Reading a minibinder interface on a CoA-binding domain-containing protein

The surface that this 90-residue minibinder covers belongs to a CoA-binding domain-containing protein, and it combines exposed helix faces with nearby loops. It offers aromatic rings, both positive and negative charges, and a few small or greasy side chains. Every structure here is modelled, and every verdict on binding rests on a score computed from the predicted interface, not on an experiment.

Target sequence: MERDSCTDDDIRKIYTLKNIAVVGMSKNPDKAAHYVPRYLIDNGFNVIPVNPTATEILGRKCYPTLLDVPDTVDIVDVFRPSDQVLQVIEESVKIKPKVIWLQEGIHNLEAEDVARKAGIPIVVFNRCMLAEHQRLF
Starting binder sequence: MSEEEEEREYREIFNKLRELLKEMFASNSDAGYILYEVEKLRKKGKVNLERLRKIYERAVEIRDEPPPGMSPEERRRYALKKGKEAVAER

Modelled complex:
Amino acid sequence: MERDSCTDDDIRKIYTLKNIAVVGMSKNPDKAAHYVPRYLIDNGFNVIPVNPTATEILGRKCYPTLLDVPDTVDIVDVFRPSDQVLQVIEESVKIKPKVIWLQEGIHNLEAEDVARKAGIPIVVFNRCMLAEHQRLF
Amino acid sequence: MSEEEEEREYREIFNKLRELLKEMFASNSDAGYILYEVEKLRKKGKVNLERLRKIYERAVEIRDEPPPGMSPEERRRYALKKGKEAVAER
């Protein structure tokens, strides 16, 4: 699977941002879509769950869509299958995050092009925010 | 052993565990999750150097002698389950 061109310094700079909307966040503690955001919460990030099937995850209000999130969103962290990513990206660009991060195993060239053409400064794909944080910090 | 020497050895074994888990899992997320659970227990005083050595030894056993007849994905799920159990054991 292809990998983005971000340097370690690029990735370190992403972790200076605090507000992370997690699209596809899960209530199932055995899934990466649960334990990765839990790790981020434990490390001081403001995690905002986005999932149309839940009202609360890890004690945090869960919003049905990104457009429903009232907070400023710095990072859109995506846990959706690669074939569903385009729709998520089209929604993400409307809120103008600084970063769109497609988690490990997720890659969609069309969606990545859409994000870049919409002016999103940083697009990360096929990396885990938990694993990268452990590696760099 | 001084506290500094114990912490140095702990970190050495922890790094060996990290590399071993990366070999065992196709997913960096799953490897990272086990390490995250170990660190949470360390902060609670439930994992000392001796316990970390046992966790590492258990991971080696799982890598070297997985139950027969498992697909690569089944082996990963098995290893994750056993890693969680090893972290929870006393």

On the target, the helices contribute Ala32, Tyr35, Arg38, Tyr39, Asp42, Leu130, Ala131 and Gln134, and the loops contribute Pro29, Asp30, Lys31, Glu104 and Cys128. The binder meets them mostly through its helix 2, with Lys84 on helix 4 forming a salt bridge with target Asp30. Each variant below is compared with the parent sequence, meaning the best design so far, and its substitutions are kept only if binding is predicted to improve.

Q: Three substitutions fall on binder helix 2: Tyr33Pro, Glu37Ala and Lys40Asp. In the parent sequence, Tyr33 packs against target Tyr35, Glu37 forms a salt bridge with target Arg38, and Lys40 sits near Arg38 with the same charge. What happens to binding?

A: This variant is predicted to bind much worse, so the parent sequence stays unchanged. The model no longer places the binder reliably, leaving no new contacts to interpret. One likely factor is proline, which tends to disrupt a helix, but the three effects cannot be separated.

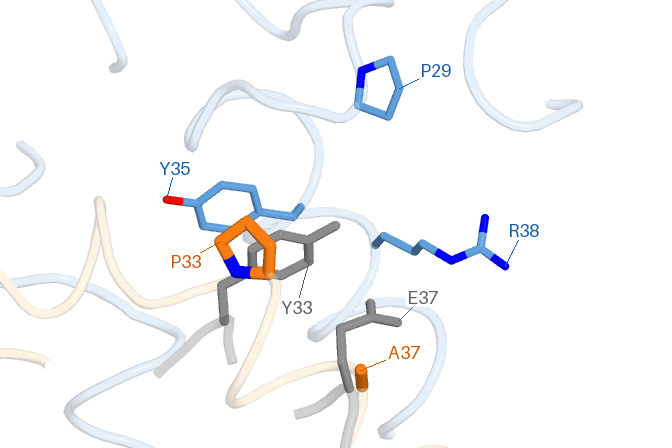
Close-up of Tyr33Pro and Glu37Ala, with the old side chains gray, the new ones orange, and target Pro29, Tyr35 and Arg38 blue. Throughout, dashed lines are the polar contacts of just the one model drawn; the discussion ignores those that don't recur across predictions.

Q: Ala79Leu lies on binder helix 4, where Ala79 has no steady contact with the target. Can a larger greasy side chain here matter?

A: Yes: the variant is predicted to improve binding, and Leu79 joins the parent sequence. Leu79 itself still has no steady target contact, but Arg76 on the same helix gains a hydrogen bond to the backbone of target Asp30. The bulkier side chain may support the binder's own packing, though the contacts do not prove it.

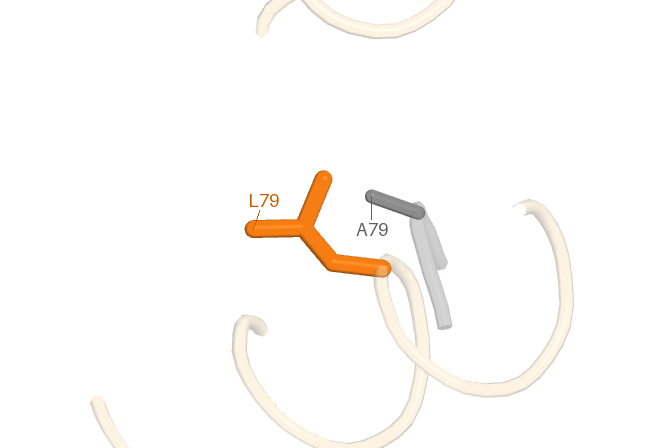
Close-up of Ala79Leu, with no target residue near enough to be drawn.

Q: Glu9Leu and Ile13Ala on binder helix 1 are combined with Arg77Glu on helix 4. None of the three original residues steadily touches the target. Does the combination help, hurt or do nothing?

A: The model makes this variant more likely to bind, and all three substitutions enter the parent sequence. The new residues remain out of contact, yet elsewhere Tyr33 gains a hydrogen bond to target Asp30, Tyr36 packs on Arg38, and Glu39 hydrogen-bonds to Gln134. The contacts do not show how distant changes bring this about, or which substitution deserves credit.

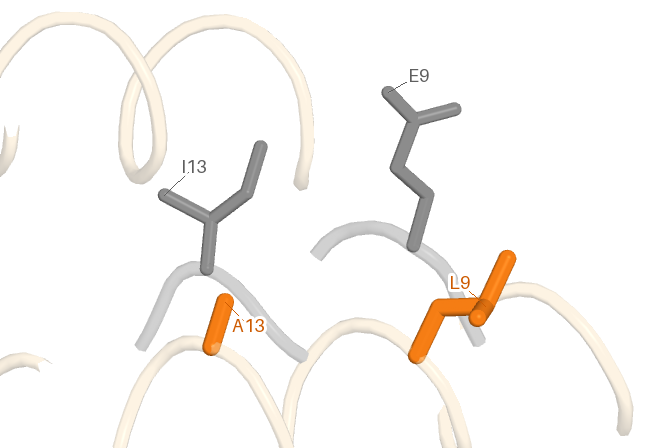
Close-up of Glu9Leu and Ile13Ala, with no target residue near enough to be drawn.

Q: Asn28His, Ser29Val and Lys40Met all change helix 2. Asn28 hydrogen-bonds to target Glu104 through both backbone and side chain. Ser29 also hydrogen-bonds to Glu104 both ways, makes a backbone hydrogen bond to Tyr35, and packs on Tyr35 and Cys128. Lys40 lies near like-charged Arg38. How does the variant fare?

A: It is predicted to bind worse, and the parent sequence is retained. The binder settles in a different place: His28 only grazes target Thr53, Val29 packs on Pro81, and Met40 packs on Gln87. Valine cannot replace serine's side-chain hydrogen bond, which may contribute, but the shift cannot be pinned on one substitution.

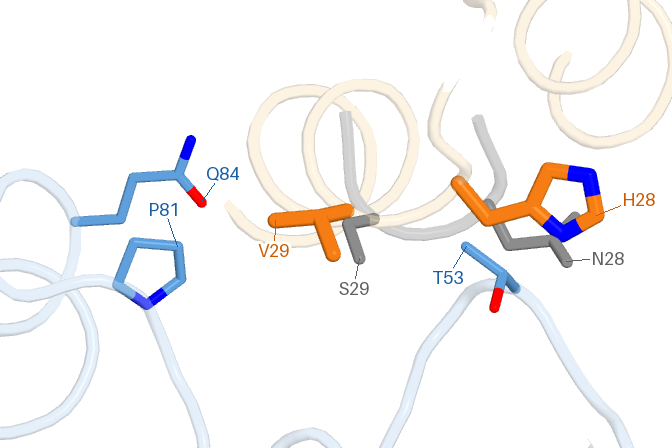
Close-up of Asn28His and Ser29Val, with the old binder laid onto the new pose and target Thr53, Pro81 and Gln84 drawn.

Q: Tyr33Phe on helix 2 is joined by Arg76Ala and Leu80Trp on helix 4. Tyr33 packs on target Tyr35 and hydrogen-bonds to Asp30 and to the backbone of Pro29. Arg76 hydrogen-bonds to the backbone of Asp30, while Leu80 makes only slight contact there. Is the trade worthwhile?

A: The modelled interaction gets much weaker, and none of the three is adopted. Phe33 keeps its packing on Tyr35, and Trp80 adds more, but Ala76 has no steady contact. Phenylalanine lacks tyrosine's hydroxyl and alanine lacks arginine's charge, so lost polar contacts probably outweigh the added aromatic surface.

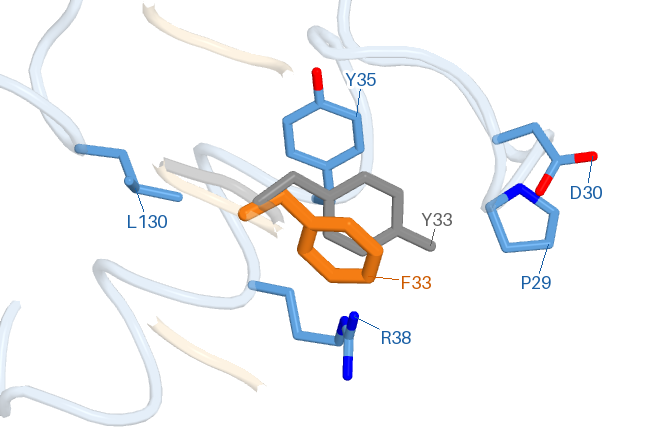
Close-up of Tyr33Phe beside target Pro29, Asp30, Tyr35, Arg38 and Leu130.

Q: Asn28Met and Gly32Leu on helix 2 accompany Leu80Arg on helix 4. Asn28 hydrogen-bonds to target Glu104 through backbone and side chain, the backbone of Gly32 hydrogen-bonds to Gln134, and Leu80 lightly meets Asp30. Can the interface accept all three?

A: Binding is predicted to be severely impaired, so the parent sequence does not change. No dependable arrangement of the complex emerges. Leucine is far larger than glycine, and crowding near Gln134 is a plausible cause, though not an isolated one.

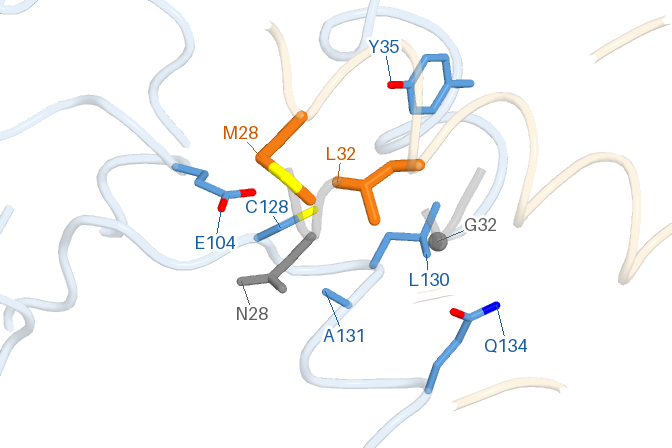
Close-up of Asn28Met and Gly32Leu near target Tyr35, Glu104, Cys128, Leu130, Ala131 and Gln134.

Q: Ser29Ala is made alone on helix 2. Ser29 packs on target Tyr35 and Cys128, hydrogen-bonds to Glu104 through backbone and side chain, and makes a backbone hydrogen bond to Tyr35. How much does its small hydroxyl matter?

A: The variant is less likely to bind, by the model, and Ser29 remains. Ala29 keeps the packing and the backbone hydrogen bond to Glu104, but not the one to Tyr35. Nearby, Ser27 loses its hydrogen bond to Glu104, Tyr33 loses Asp30, and Tyr36 loses its packing on Arg38. Alanine has no hydroxyl for the side-chain hydrogen bond to Glu104, a likely part of the cost.

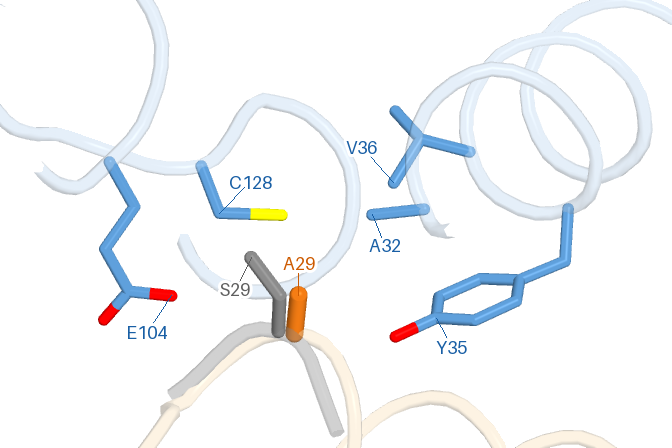
Close-up of Ser29Ala with target Ala32, Tyr35, Val36, Glu104 and Cys128.

Q: Tyr36Trp exchanges one aromatic residue for a larger one on helix 2. Tyr36 packs on target Arg38, Tyr39 and Asp42, and hydrogen-bonds to Asp42. Which counts for more, the ring or the hydrogen bond?

A: Predicted binding is about the same, so the substitution is not carried forward. Trp36 keeps all three packing contacts but loses the hydrogen bond to Asp42. Tyr33 exchanges its hydrogen bond to Asp30 for one to Arg38, while Glu37 loses its salt bridge with Arg38 and Glu39 its hydrogen bond to Gln134. The retained aromatic packing may offset these losses.

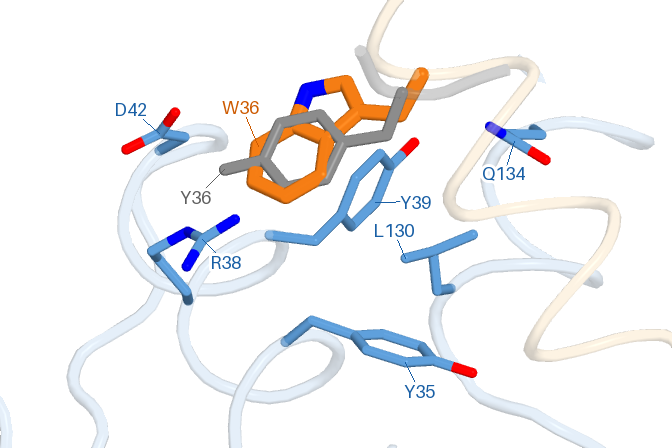
Close-up of Tyr36Trp against target Tyr35, Arg38, Tyr39, Asp42, Leu130 and Gln134.

Q: Ser29Arg, Tyr33His and Glu39Arg share helix 2. Ser29 packs on target Tyr35 and Cys128 and hydrogen-bonds to Glu104; Tyr33 packs on Tyr35 and hydrogen-bonds to Asp30 and the Pro29 backbone; Glu39 hydrogen-bonds to Gln134. What does the combination do?

A: It is predicted to bind far more weakly, and the parent sequence stands. The model finds no trustworthy placement for it. Arginine is much bulkier than serine and may not fit where Ser29 packs, but the other two changes could share the blame.

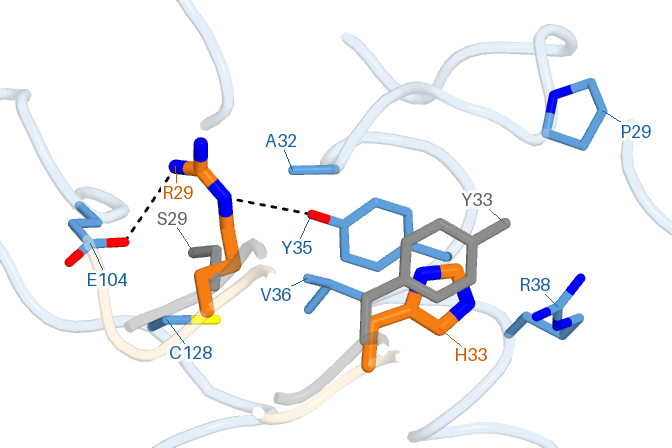
Close-up of Ser29Arg and Tyr33His near target Pro29, Ala32, Tyr35, Val36, Arg38, Glu104 and Cys128.

Q: Asp30Lys reverses a charge on binder helix 2. The binder's Asp30 hydrogen-bonds to target Tyr35 through both backbone and side chain. Does the position tolerate lysine?

A: The model predicts much weaker binding, and the binder keeps Asp30. Lys30 makes only slight contact with Tyr35, Ser29 loses both its backbone hydrogen bond to and its packing on that ring, and Tyr33 loses its hydrogen bond to target Asp30. Lysine's longer, oppositely charged side chain seems a poor substitute for aspartate here.

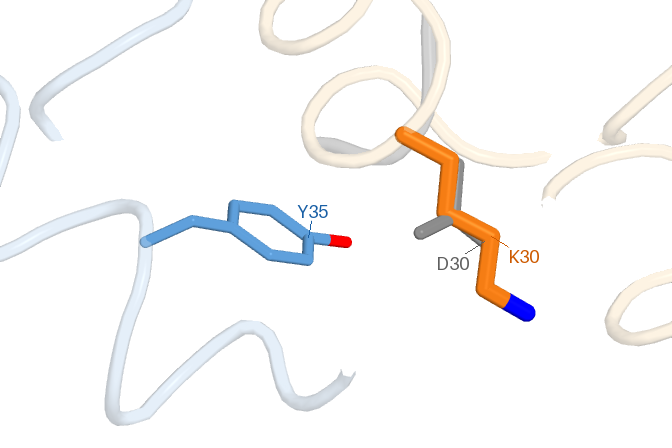
Close-up of Asp30Lys on the binder beside target Tyr35.

Q: Asn28Lys is a single substitution on helix 2. Asn28 hydrogen-bonds to target Glu104 through its backbone and its side chain. Can a positive charge stand in for the amide?

A: The modelled interaction is neither clearly stronger nor clearly weaker, so Asn28 is kept. Lys28 retains only the backbone hydrogen bond. Tyr33 also loses its hydrogen bond to Asp30, Tyr36 its packing on Arg38, and Glu39 its hydrogen bond to Gln134. Lysine's charge is at least compatible with negative Glu104, which may soften these losses.

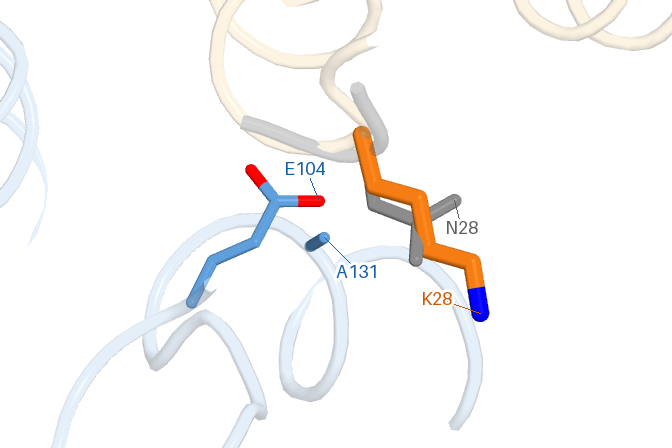
Close-up of Asn28Lys with target Glu104 and Ala131.

Q: Lys84Glu changes the helix 4 residue that forms a salt bridge with target Asp30. What follows from reversing its charge?

A: The variant is predicted to bind worse, and Lys84 stays. Glu84 now sits close to Asp30 with the same negative charge, and repulsion probably contributes. Hydrogen bonds also vanish elsewhere: Ser27 to Glu104, Tyr33 to Asp30, and Glu39 to Gln134.

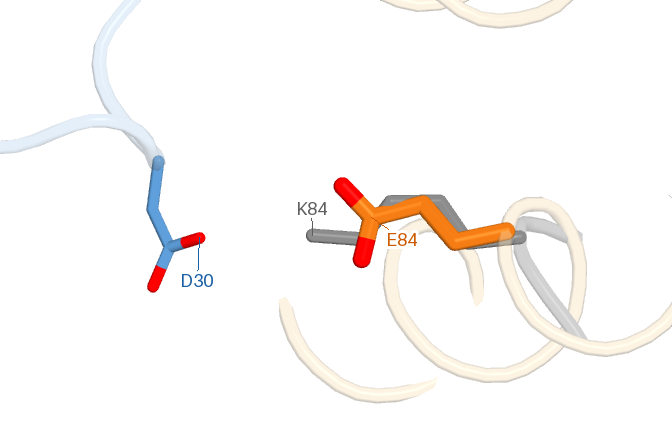
Close-up of Lys84Glu facing target Asp30.

Q: Tyr33Arg and Tyr36Gln on helix 2 are combined with Lys84His on helix 4. Tyr33 packs on target Tyr35 and hydrogen-bonds to Asp30 and the Pro29 backbone. Tyr36 packs on Arg38, Tyr39 and Asp42 and hydrogen-bonds to Asp42, while Lys84 pairs with Asp30. Can a new charge replace these contacts?

A: Not in this combination: binding is predicted to be greatly impaired, and the parent sequence is unchanged. Arg33 does form a salt bridge with Asp30 and pack on Tyr35, but it lies close to like-charged Arg38. Gln36 packs only on Tyr39, and His84 has no steady contact. The loss of aromatic surface at position 36 may add to the cost.

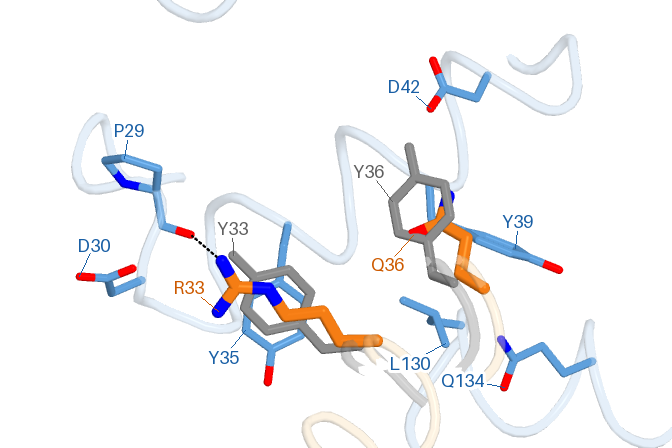
Close-up of Tyr33Arg and Tyr36Gln with target Pro29, Asp30, Tyr35, Tyr39, Asp42, Leu130 and Gln134.

Q: Ser29Ala returns, now with Glu39Arg on helix 2 and Val47Ile in a loop. Ser29 packs on target Tyr35 and Cys128 and hydrogen-bonds to Glu104, Glu39 hydrogen-bonds to Gln134, and Val47 has no steady target contact. Is the result like that of Ser29Ala alone?

A: It is worse than that: the variant is predicted to bind much more weakly than the parent sequence, which is kept. Ala29 retains its packing and backbone hydrogen bonds, Arg39 only skims Gln134 and Phe137, and Ile47 remains out of contact. Alanine again lacks the side-chain hydrogen bond to Glu104, but the source of the additional loss is not isolated.

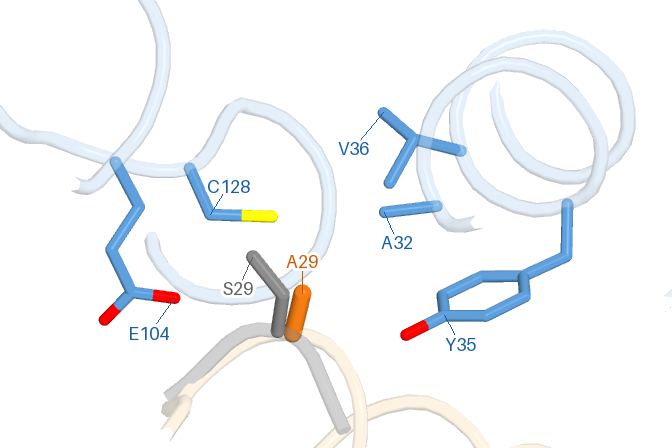
Close-up of Ser29Ala, from the variant that also carries Glu39Arg and Val47Ile, with target Ala32, Tyr35, Val36, Glu104 and Cys128.

Q: Lys40Gln removes a positive charge from helix 2, where Lys40 lies close to target Arg38. Does relieving that like-charge proximity help?

A: On the contrary, the model expects far weaker binding, and Lys40 is retained. Gln40 has no steady target contact. Tyr33 gains a hydrogen bond to Arg38 but loses the one to Asp30, Ser29 loses its backbone hydrogen bond to Tyr35, and Tyr36 no longer packs on Arg38. The direct contacts do not explain why losing this lysine costs so much.

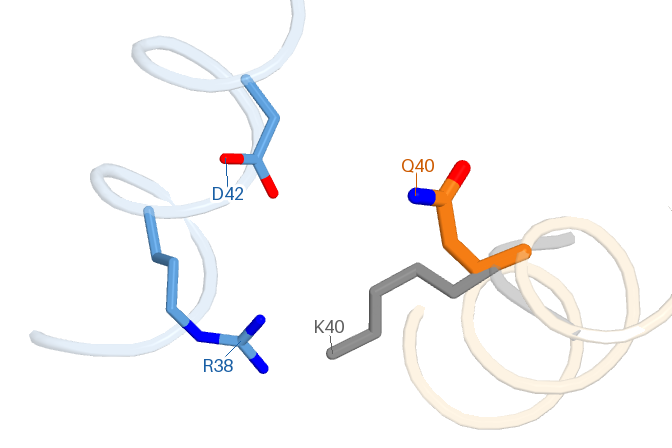
Close-up of Lys40Gln near target Arg38 and Asp42.

Q: Leu35Phe and Tyr36Phe on helix 2 join Lys84Gln on helix 4. Leu35 slightly touches target Gln134; Tyr36 packs on Arg38, Tyr39 and Asp42 and hydrogen-bonds to Asp42; Lys84 pairs with Asp30. Does keeping an aromatic ring at position 36 suffice?

A: It does not: the variant is much less likely to bind, by the model, and the parent sequence remains. Its placement on the target is too uncertain to read contacts from. Glutamine has no charge with which to pair with Asp30, one probable weakness among three untested alone here.

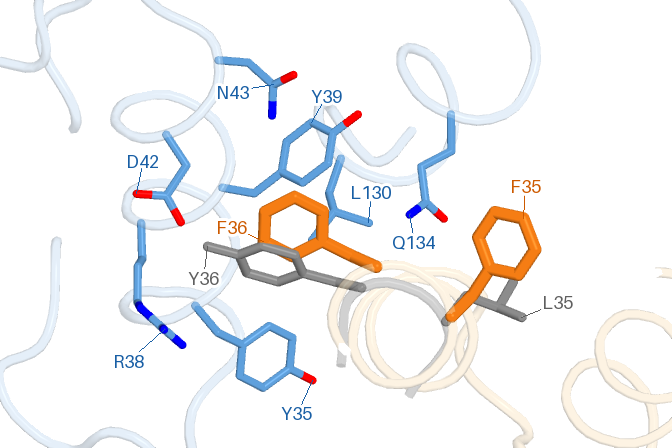
Close-up of Leu35Phe and Tyr36Phe around target Tyr35, Arg38, Tyr39, Asp42, Asn43, Leu130 and Gln134.

Q: Ser29Leu and Glu37Tyr on helix 2 accompany Arg76Tyr on helix 4. Ser29 packs on target Tyr35 and Cys128 and hydrogen-bonds to Glu104, Glu37 forms a salt bridge with Arg38, and Arg76 hydrogen-bonds to the Asp30 backbone. Can larger, uncharged side chains take over?

A: Predicted binding drops sharply, and all three original residues stay. The model cannot settle on a pose. Leucine is larger than serine and cannot form its side-chain hydrogen bond, a possible contributor alongside the two lost charges.

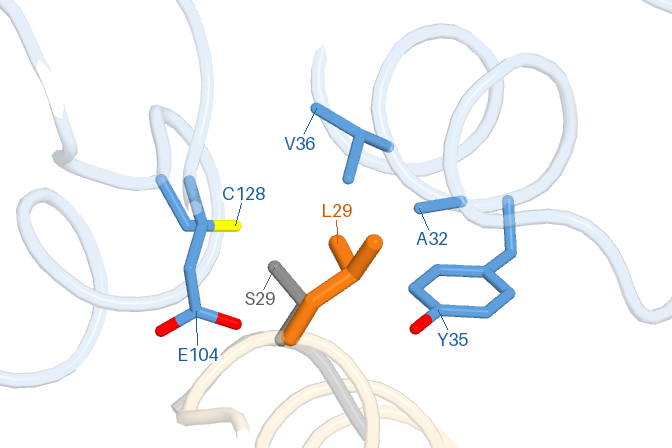
Close-up of Ser29Leu, with the variant laid onto the earlier design's pose and target Ala32, Tyr35, Val36, Glu104 and Cys128 drawn.

Q: Arg18Ala on helix 1 is combined with Gly32Asn and Glu39Ile on helix 2. Arg18 has marginal contact with target Gln134, while the Gly32 backbone and Glu39 both hydrogen-bond to it. What becomes of this corner?

A: The variant is predicted to bind far worse, so the parent sequence holds. No firm position for the binder is found. Asparagine is bulkier than glycine and may crowd the close approach to Gln134, but the other changes obscure its share.

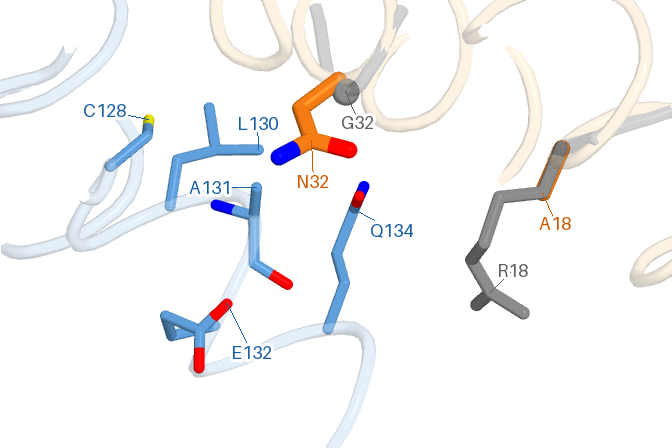
Close-up of Arg18Ala and Gly32Asn, with the variant laid onto the earlier design's pose and target Cys128, Leu130, Ala131, Glu132 and Gln134 drawn.

Q: Arg18Val on helix 1 joins Asn28Leu and Tyr33Arg on helix 2. Arg18 lightly touches target Gln134, Asn28 hydrogen-bonds to Glu104 through backbone and side chain, and Tyr33 packs on Tyr35 and hydrogen-bonds to Asp30 and the Pro29 backbone. Does this set preserve the interface?

A: The modelled interaction becomes much weaker, and none of the set is kept. Once more, the predicted complex is too unsettled to show what the new residues touch. Arginine gives up tyrosine's aromatic ring and brings positive charge toward Arg38, a plausible but unisolated problem.

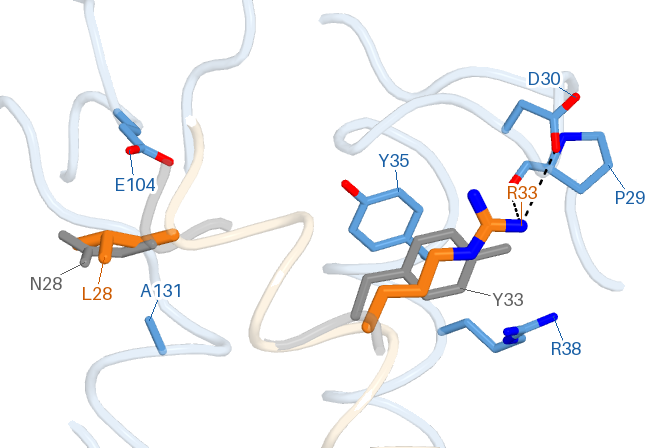
Close-up of Asn28Leu and Tyr33Arg near target Pro29, Asp30, Tyr35, Arg38, Glu104 and Ala131.

The overall best design is therefore the parent sequence carrying Glu9Leu, Ile13Ala, Arg77Glu and Ala79Leu, and it is predicted to bind far better than the starting design.

Final binder sequence: MSEEEEERLYREAFNKLRELLKEMFASNSDAGYILYEVEKLRKKGKVNLERLRKIYERAVEIRDEPPPGMSPEERREYLLKKGKEAVAER

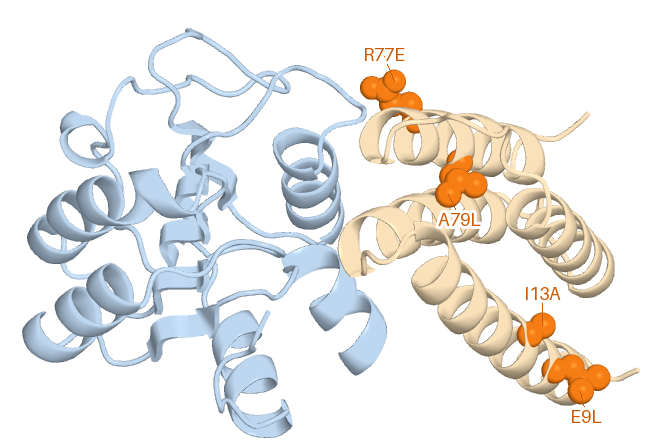
The whole final complex, with the target pale blue, the binder pale orange, and side chains that differ from the start shown as orange spheres.

What does this target want from a binder? The predictions favor a helix 2 that keeps small, polar Ser29 beside target Tyr35, Cys128 and Glu104, and acidic Asp30 beside Tyr35. Single substitutions support both choices. They also favor Lys84 on helix 4, opposite target Asp30, and advise against a negative charge there. Lys40 is worth keeping too, although its contacts do not reveal why.

Tyr33 appears to suit its site through both its ring and its hydroxyl, and Gly32 through its small size, but their replacements were always tested in combinations. At position 36, a broad aromatic residue looks suitable: tryptophan roughly matches tyrosine, while glutamine and phenylalanine appear only in combinations that fare badly. Position 28 accepts asparagine or lysine about equally well. Glu37, Glu39 and Arg76 make useful-looking polar contacts, but no single substitution tests their importance.

Finally, residues away from the target deserve attention, since all four retained substitutions lie outside direct contact. What the predictions advise against is bulk at Ser29 or Gly32, proline within helix 2, and trading well-placed polar groups for greasy surface.